Designing a minibinder against a flavodoxin-like protein

The target was a flavodoxin-like domain-containing protein from Streptomycetaceae. Its binding site combined helices and loops, with nonpolar patches lying among charged side chains and exposed backbone groups.

Target sequence: MTSVLVGYATAHGSTRSIAERIAARLSDGGLRAVTRPLEALTAADLDAYDAYVIGSAVHDMAWLPEARRFTDAHGAALARHPLWIFSVGMADAVPGPRDRVAALEERKITGKFVERLHPRGRRLFSGVIAPEHLTVPGRLKMKAMGIRYGDYRDWDAVDAWAAEITAALGSAEAA

The starting binder had 67 residues and met the site with two helices and a C-terminal loop.

Starting sequence: MSLRRMIRDARMVAEYRRLKAKYLRVEAAGDLSDAGLRELDRANVEFRVFAFDALNEMPPTLFKGAR

Folding the sequences together gives this model.
């Protein structure tokens, strides 16, 4: 049974919920999937699994500092394994379809540092935007821009991506 | 807060609103011709590229705990 570690860095829980959903769907697909916060991982964990899914919440166009420290410290190990990368932001709070820009948006967040990890796939999801997540000036900016609070998680998109990961790992396993 | 930053931020909000209004107007026109669909696609891409940068880069910092 192919094992997958789904590692995450979260500020308010949205990224954890998405990581848990991915792990649940990978397990439904016949893989052994577990979730861990990135800050709890050791070097030994990066050789204990067959594949890795690593993700972070996005603040100000960037992964959380602990997620960046993790990839900086463990990049070589991550690059030796099948790897998928996800980010959780607020792009779906802006009206209009994302299909023409989704890859550009994701690349602005992860930039060049993710390319050196040789991920097999990368995705930008949206999380939950609540006023308690923001500073008072941040709430004023949201109001000025007319952006509504709410749950922007797209579970169909998350499930579809987990199915892609399962298929990619199942093909290698069947071979 | 410096005057330059205040002016830049105000210009960014104004441009965001301008591009949003343009996109929504083109969408509401509902022109399904090839030219109409290209105009809608162009307006959407222009708006979303700007909006993504404005939302994530324009001060003030949105999220608690950002430094």
């Amino acid at each position: 049974m192919t094992s997958v570690l789904v590692g995450y860095a979260t500020a308010h829980g949205s990224t954890r919920s998405i990581a848990e959903r991915i792990a649940a769907r990978l397990s439904d697909g016949g893989l052994r999937a577990v979730t861990r916060p990135l800050e709890a991982l050791t070097a030994a964990d990066l050789d204990a699994y067959d594949a890795y899914v690593i993700g972070s919440a996005v603040h100000d166009m960037a992964w959380l500092p602990e997620a960046r420290r993790f990839t900086d410290a463990h990049g070589a190990a991550l690059a030796r394994h099948p790897l998928w990368i996800f980010s959780v932001g607020m792009a779906d709070a802006v009206p209009g379809p994302r299909d023409r820009v989704a890859a550009l948006e994701e690349r602005k967040i992860t930039g060049k540092f993710v390319e050196r990890l040789h991920p097999r796939g990368r995705r930008l999801f949206s999380g939950v935007i609540a006023p308690e997540h923001l500073t008072v000036p941040g709430r004023l900016k949201m109001k000025a821009m007319g952006i509504r609070y709410g749950d922007y998680r797209d579970w169909d998109a998350v499930d579809a991506w987990a199915a892609e990961i399962t298929a990619a790992l199942g093909s290698a396993e069947a071979a | 807060m410096s005057l330059r930053r205040m002016i830049r931020d105000a210009r960014m909000v104004a441009e965001y609103r301008r591009l949003k209004a343009k996109y929504l107007r083109v969408e509401a026109a509902g022109d399904l011709s090839d030219a109409g669909l290209r105009e809608l696609d162009r307006a959407n891409v222009e708006f979303r590229v700007f909006a993504f940068d404005a939302l994530n880069e324009m001060p003030p910092t949105l999220f608690k705990g950002a430094r």

None of these binders was made or assayed, and all structures and binding effects are predictions. Each trial was built on the current lead and compared with it.

Trial 1. Mutating Lys20 to His, in the binder's first helix, improved predicted binding. Lysine had only grazed target Pro95, Met145 and Gly146, and histidine merely brushed Pro95, so the local contacts did not explain the gain. Elsewhere, binder Asp53 settled against target Met61 and Lys108, and binder Leu55 against target Val94, although other contacts were lost. This variant became the current lead.

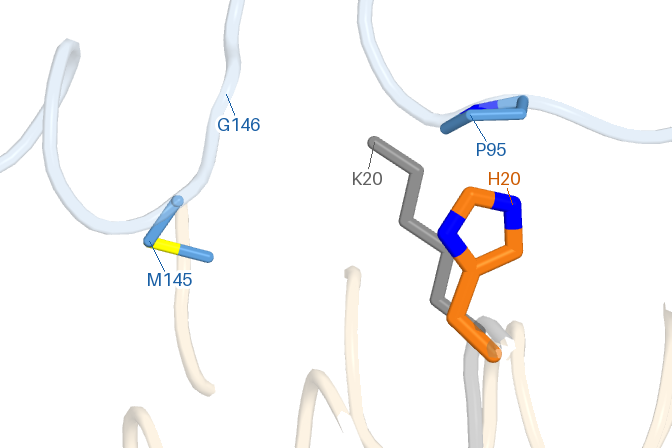
Lys20 to His, with the old side chain gray, the new one orange, and target Pro95, Met145 and Gly146 blue. Each close-up shows one of several predicted models, with close polar atoms joined by dashes; only those that persist from model to model count as bonds in the text.

Trial 2. Pro59 to Ala, in the second helix, improved predicted binding. Alanine rested against target Asp60, which proline had scarcely reached, and binder Asp9 gained a salt bridge to target Lys141. Proline lacks the amide hydrogen used in helical hydrogen bonding, so replacing it may have let this segment sit better. The mutation was carried forward.

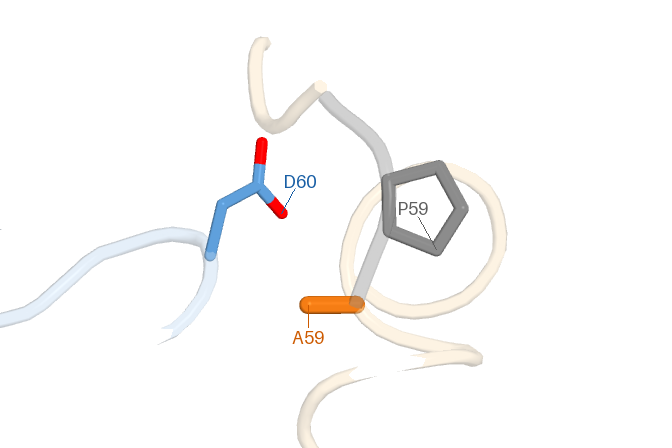
Pro59 to Ala beside target Asp60.

Trial 3. With His20 to Lys and Val26 to Ala together, predicted binding improved. Histidine had by now been lying against target Pro95, whereas the restored lysine hydrogen-bonded to the backbone of target Met145. Position 26, also in the first helix, made no lasting target contact before or after. Neither mutation could be credited separately, and both entered the current lead.

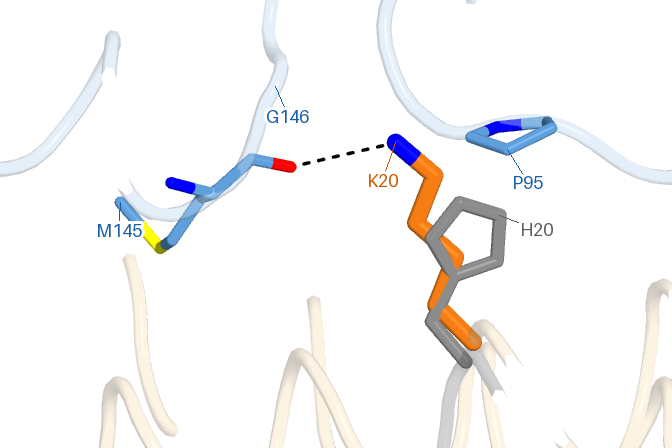
His20 to Lys near target Pro95, Met145 and Gly146.

Trial 4. Leu62 to Arg, at the end of the second helix, greatly reduced predicted binding. Leucine had fitted against target Gly138 and Lys141 while its backbone bonded to target Thr135. Arginine held none of these contacts, and the binder shifted. A positive charge was probably ill suited to a place beside that target lysine. The mutation was discarded.

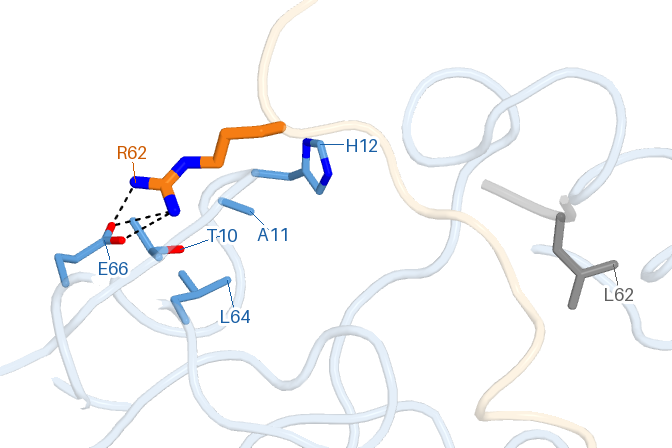
Leu62 to Arg, with the old binder overlaid on the new pose near target Thr10, Ala11 and His12.

Trial 5. Combining Thr61 to Tyr with Lys64 to Phe sharply reduced predicted binding. Binder position 61 lost its hydrogen bond to target Lys141. In the terminal loop, position 64 kept its backbone pairing with target His133 but lost a hydrogen bond to target Glu132 and its fit along target His133, Leu134 and Thr135. Rigid rings may have followed this surface poorly, though either mutation could have been responsible. Neither was kept.

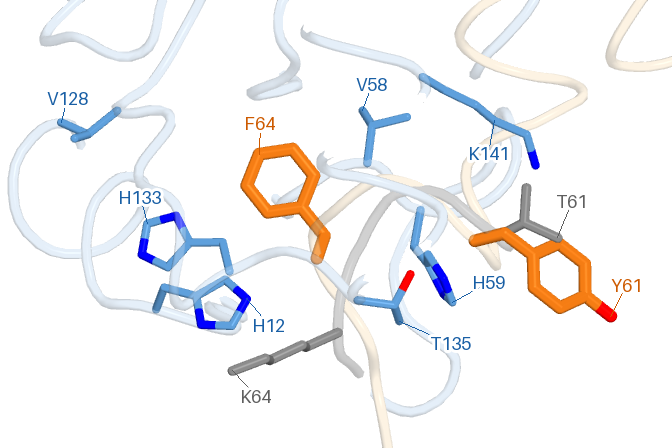
Thr61 to Tyr and Lys64 to Phe near target His133, Thr135 and Lys141, with the old binder overlaid on the new pose.

Trial 6. Met12 to Leu left predicted binding essentially unchanged. Neither side chain at this first-helix position engaged the target consistently, which fitted a neutral exchange of nonpolar residues. The current lead retained methionine.

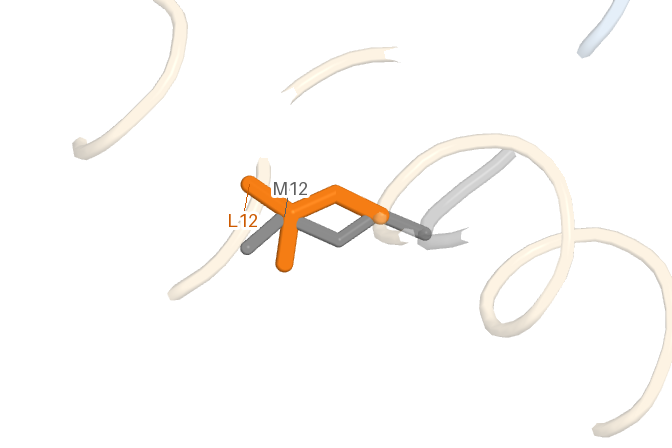
Met12 to Leu, with no target residue near enough to show.

Trial 7. When Asp41 to Ala accompanied Leu62 to Arg, predicted binding was greatly reduced. In the second helix, alanine still touched target Arg100 but could not replace aspartate's salt bridge to it. Binder Arg62 only skimmed the surface around target Thr135, without leucine's backbone bonds. Arginine alone had caused a large loss in trial 4, so the salt bridge's value remained unclear. The pair was dropped.

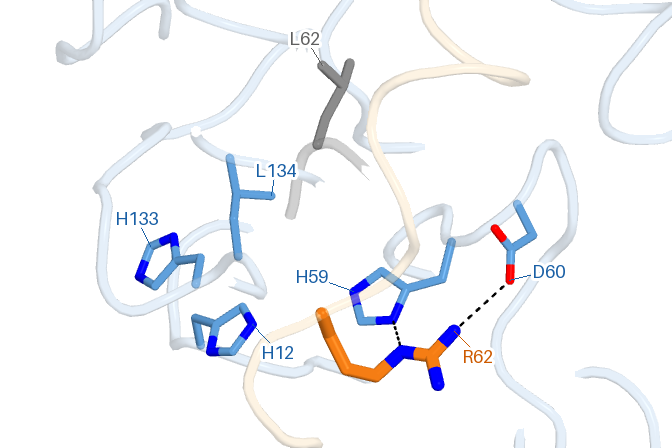
Leu62 to Arg near target His59, His133 and Leu134, with the old binder superimposed on the new pose.

Trial 8. Phe52 to Trp, in the second helix, strongly reduced predicted binding. Phenylalanine had nestled among target Glu105, Lys108, Ile109 and Leu124. Tryptophan kept these neighbors, reached target Met61 and Ala91, and hydrogen-bonded to Glu105. However, binder Val13, Arg17 and Leu62 lost contacts, suggesting that the larger ring disturbed the fit elsewhere. Phenylalanine stayed.

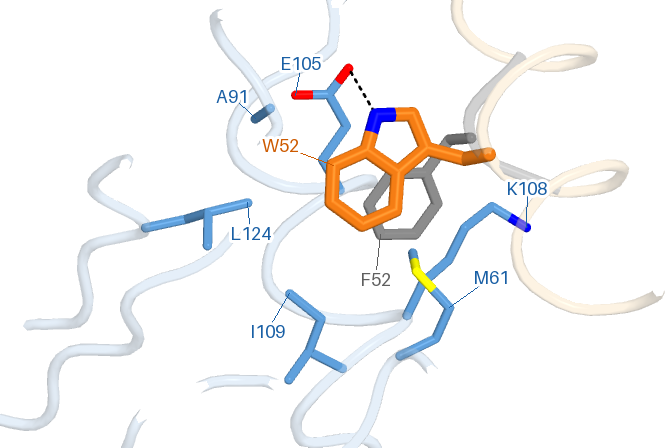
Phe52 to Trp among target Met61, Ala91, Glu105, Lys108, Ile109 and Leu124.

Trial 9. Changing Phe52 to Tyr reduced predicted binding. Tyrosine retained phenylalanine's partners, added target Met61 and Ala91, and bonded to the backbone of target Glu105. These contacts did not account for the loss, although partly burying a hydroxyl may have cost more than the bond repaid. The current lead stood.

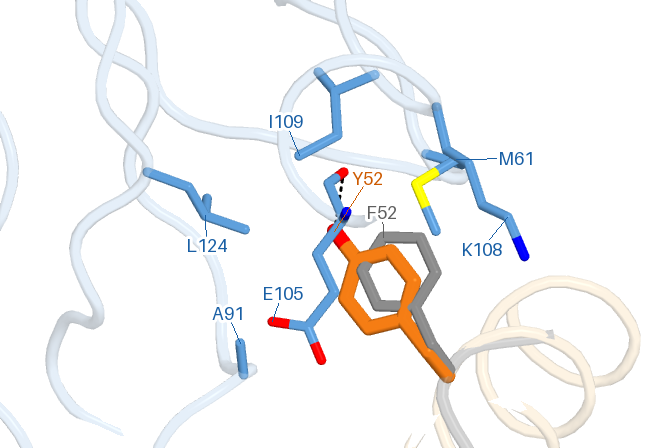
Phe52 to Tyr near target Glu105, Lys108, Ile109 and Leu124.

Trial 10. Phe52 to Tyr together with Ala59 to Pro produced a large reduction in predicted binding. Tyrosine again bonded to target Glu105 but now lost target Ile109, while proline loosened the contact with target Asp60. The drop exceeded that for tyrosine alone, supporting the preference for alanine seen in trial 2. Neither mutation was adopted.

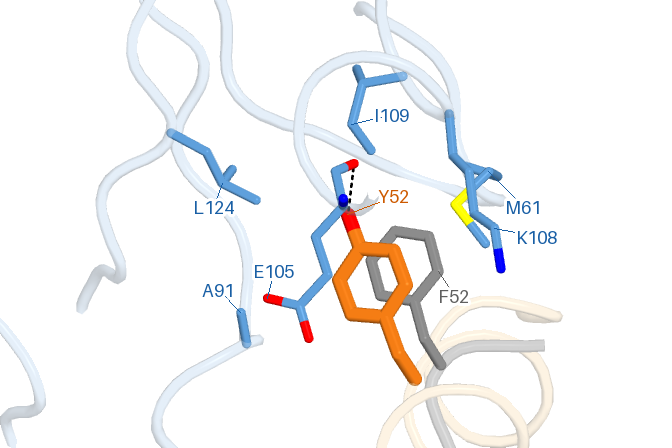
Phe52 to Tyr with target Met61, Ala91, Glu105 and Ile109.

Trial 11. After Val49 to Ser and Leu55 to Val, both in the second helix, predicted binding was reduced. Position 49 remained at the fringe of target Val101. Leucine had spanned target Met90, Met145 and Ile147, whereas the shorter valine reached only Met90. Poorer coverage of this nonpolar patch was a plausible cause, though not an isolated one. Both mutations were set aside.

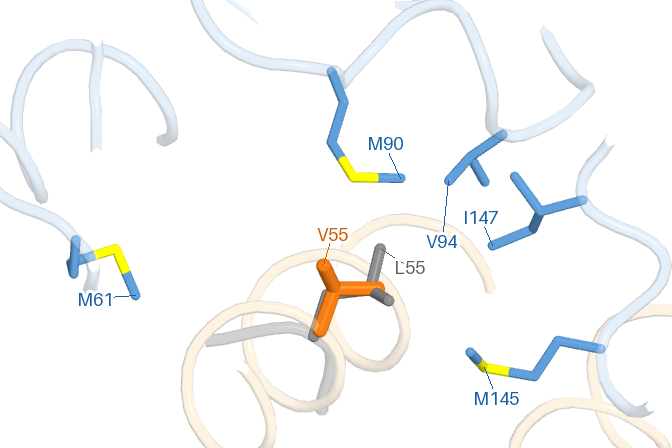
Leu55 to Val near target Met90, Met145 and Ile147.

Trial 12. Tyr23 to Gln and Ala51 to Met, one in each helix, greatly reduced predicted binding. Glutamine gave up tyrosine's contact with target Gly96. Alanine had sat against target Val94, while methionine extended instead to target Pro95, Met145 and Ile147. Binder Asp9 and Val13 also lost contacts, perhaps because the added bulk displaced the first helix. The two effects could not be separated, and the pair was rejected.

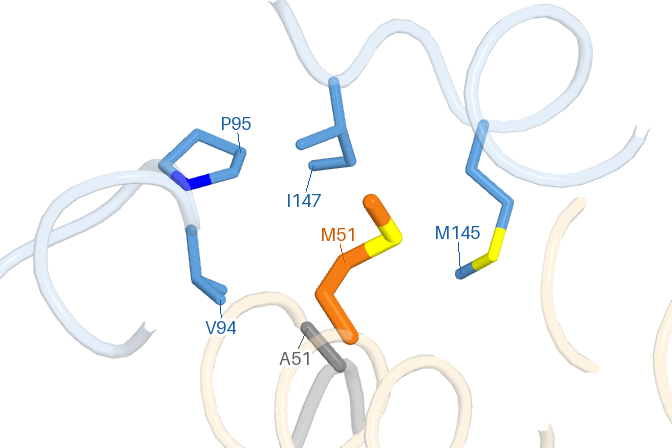
Ala51 to Met among target Val94, Pro95, Met145 and Ile147.

Trial 13. Leu62 to Trp reduced predicted binding. Tryptophan preserved the backbone bonds to target Thr135 and additionally reached target Met142 and Met145, but binder Asp9 lost its salt bridge to target Lys141. A large ring seemed less disruptive here than arginine, yet may have crowded its neighbors. Leucine was retained.

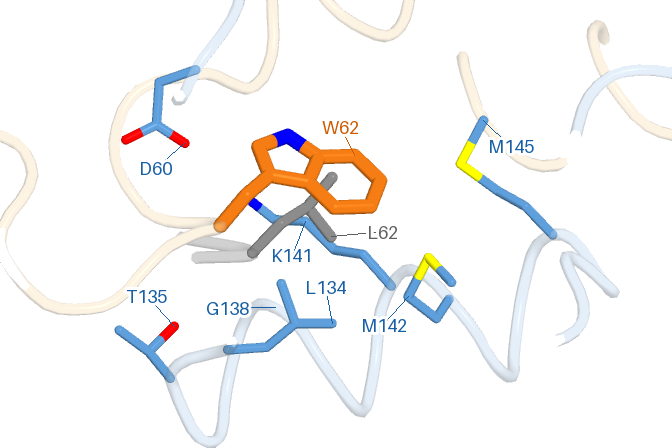
Leu62 to Trp beside target Thr135, Gly138, Lys141, Met142 and Met145.

Trial 14. With Phe52 to Arg, predicted binding was reduced. Arginine still lay against target Glu105, Lys108 and Ile109, but lost target Leu124 and formed no salt bridge with the glutamate. This partly nonpolar recess apparently suited an uncharged phenyl ring better. The mutation was not kept.

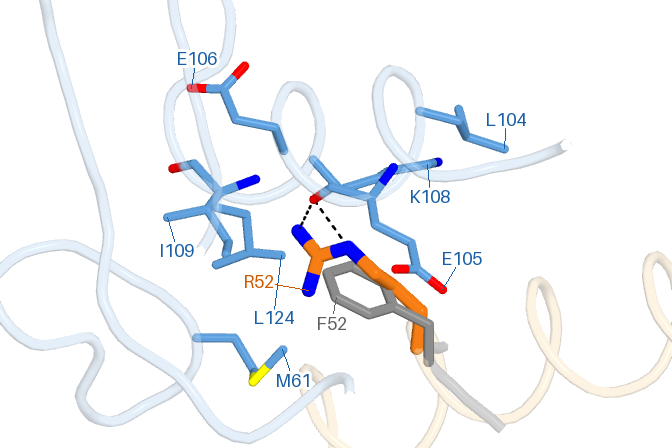
Phe52 to Arg near target Glu105, Lys108, Ile109 and Leu124.

Trial 15. Arg48 to Leu, in the second helix, reduced predicted binding. Arginine had hydrogen-bonded to the backbone of target Ala91, Val94, Pro95 and Gly96 and formed a salt bridge with target Glu105. Leucine simply leaned on target Arg98 and Val101. Losing the polar network probably outweighed any relief of repulsion from target Arg98. The current lead kept arginine.

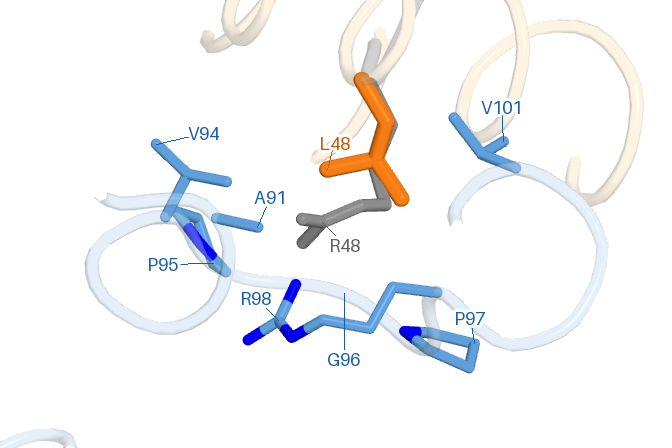
Arg48 to Leu beside target Ala91, Val94, Pro95, Gly96, Arg98 and Val101.

Trial 16. Mutating Phe47 to Tyr reduced predicted binding. Both rings reached from the second helix to target Val94 and Pro95, so the contacts offered no explanation. The hydroxyl may have been unfavorable beside this nonpolar stretch of loop. The variant was discarded.

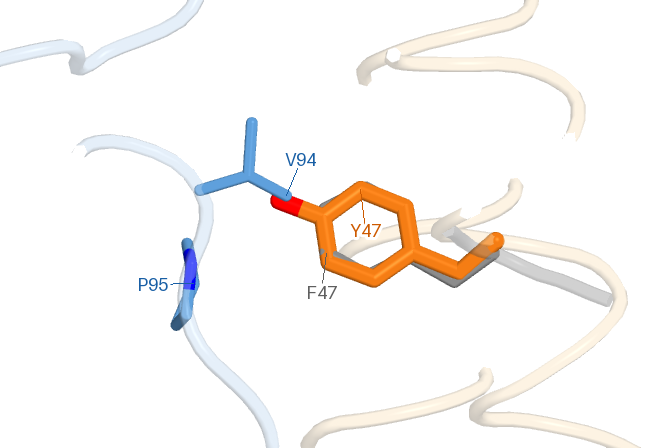
Phe47 to Tyr against target Val94 and Pro95.

Trial 17. With Asn56 to Arg and Lys64 to Met, predicted binding was about unchanged. Binder Arg56 maintained contact with target Met61 but brought positive charge near target Lys108. Binder Met64 lost the bond to target Glu132 and removed a like charge near target Arg139, while preserving the backbone pairing and the fit along target His133, Leu134 and Thr135. The mutations may each have been neutral or may have offset one another. Neither was carried forward.

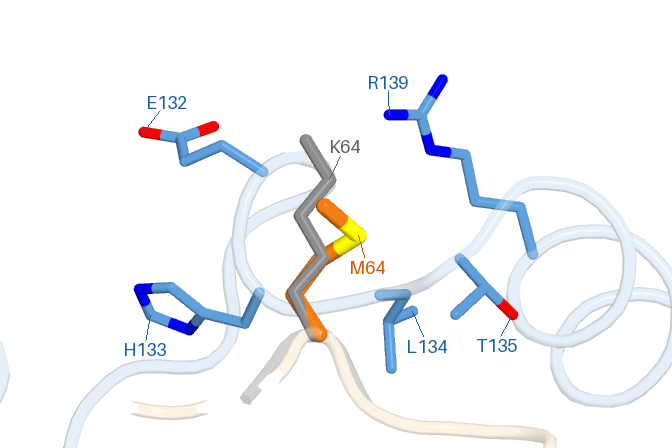
Lys64 to Met near target Glu132, His133, Leu134, Thr135 and Arg139.

The best design overall came from trial 3. Since position 20 had returned to lysine, it differed from the start only by Val26 to Ala and Pro59 to Ala. Its predicted binding was greatly improved over the start, and its interface was modelled with confidence.

Final sequence: MSLRRMIRDARMVAEYRRLKAKYLRAEAAGDLSDAGLRELDRANVEFRVFAFDALNEMAPTLFKGAR

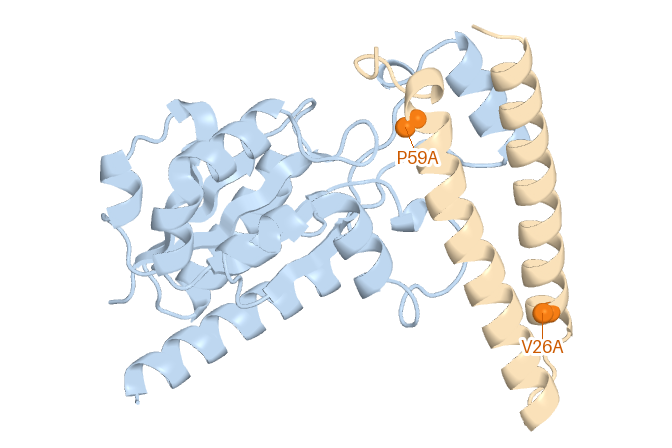
The final complex, with the target pale blue, the binder pale orange, and side chains that differ from the start as orange spheres.

For this target, the predictions favor an interface carried mainly by the binder's second helix. They favor arginine at 48 to bond with the target's loop backbone and Glu105, phenylalanine at 47 and 52, alanine over proline at 59, and leucine at 62, where the backbone pairs with target Thr135. Paired mutations suggest, less firmly, keeping Tyr23 and Thr61, a small residue at 51, leucine at 55 and a long, flexible side chain at 64. The changes to avoid are added hydroxyls at 47 or 52, positive charge or extra bulk at 52 or 62, and loss of the polar network at 48. Larger side chains often gained local contacts while reducing predicted binding, so the fit of the whole interface appears to matter more.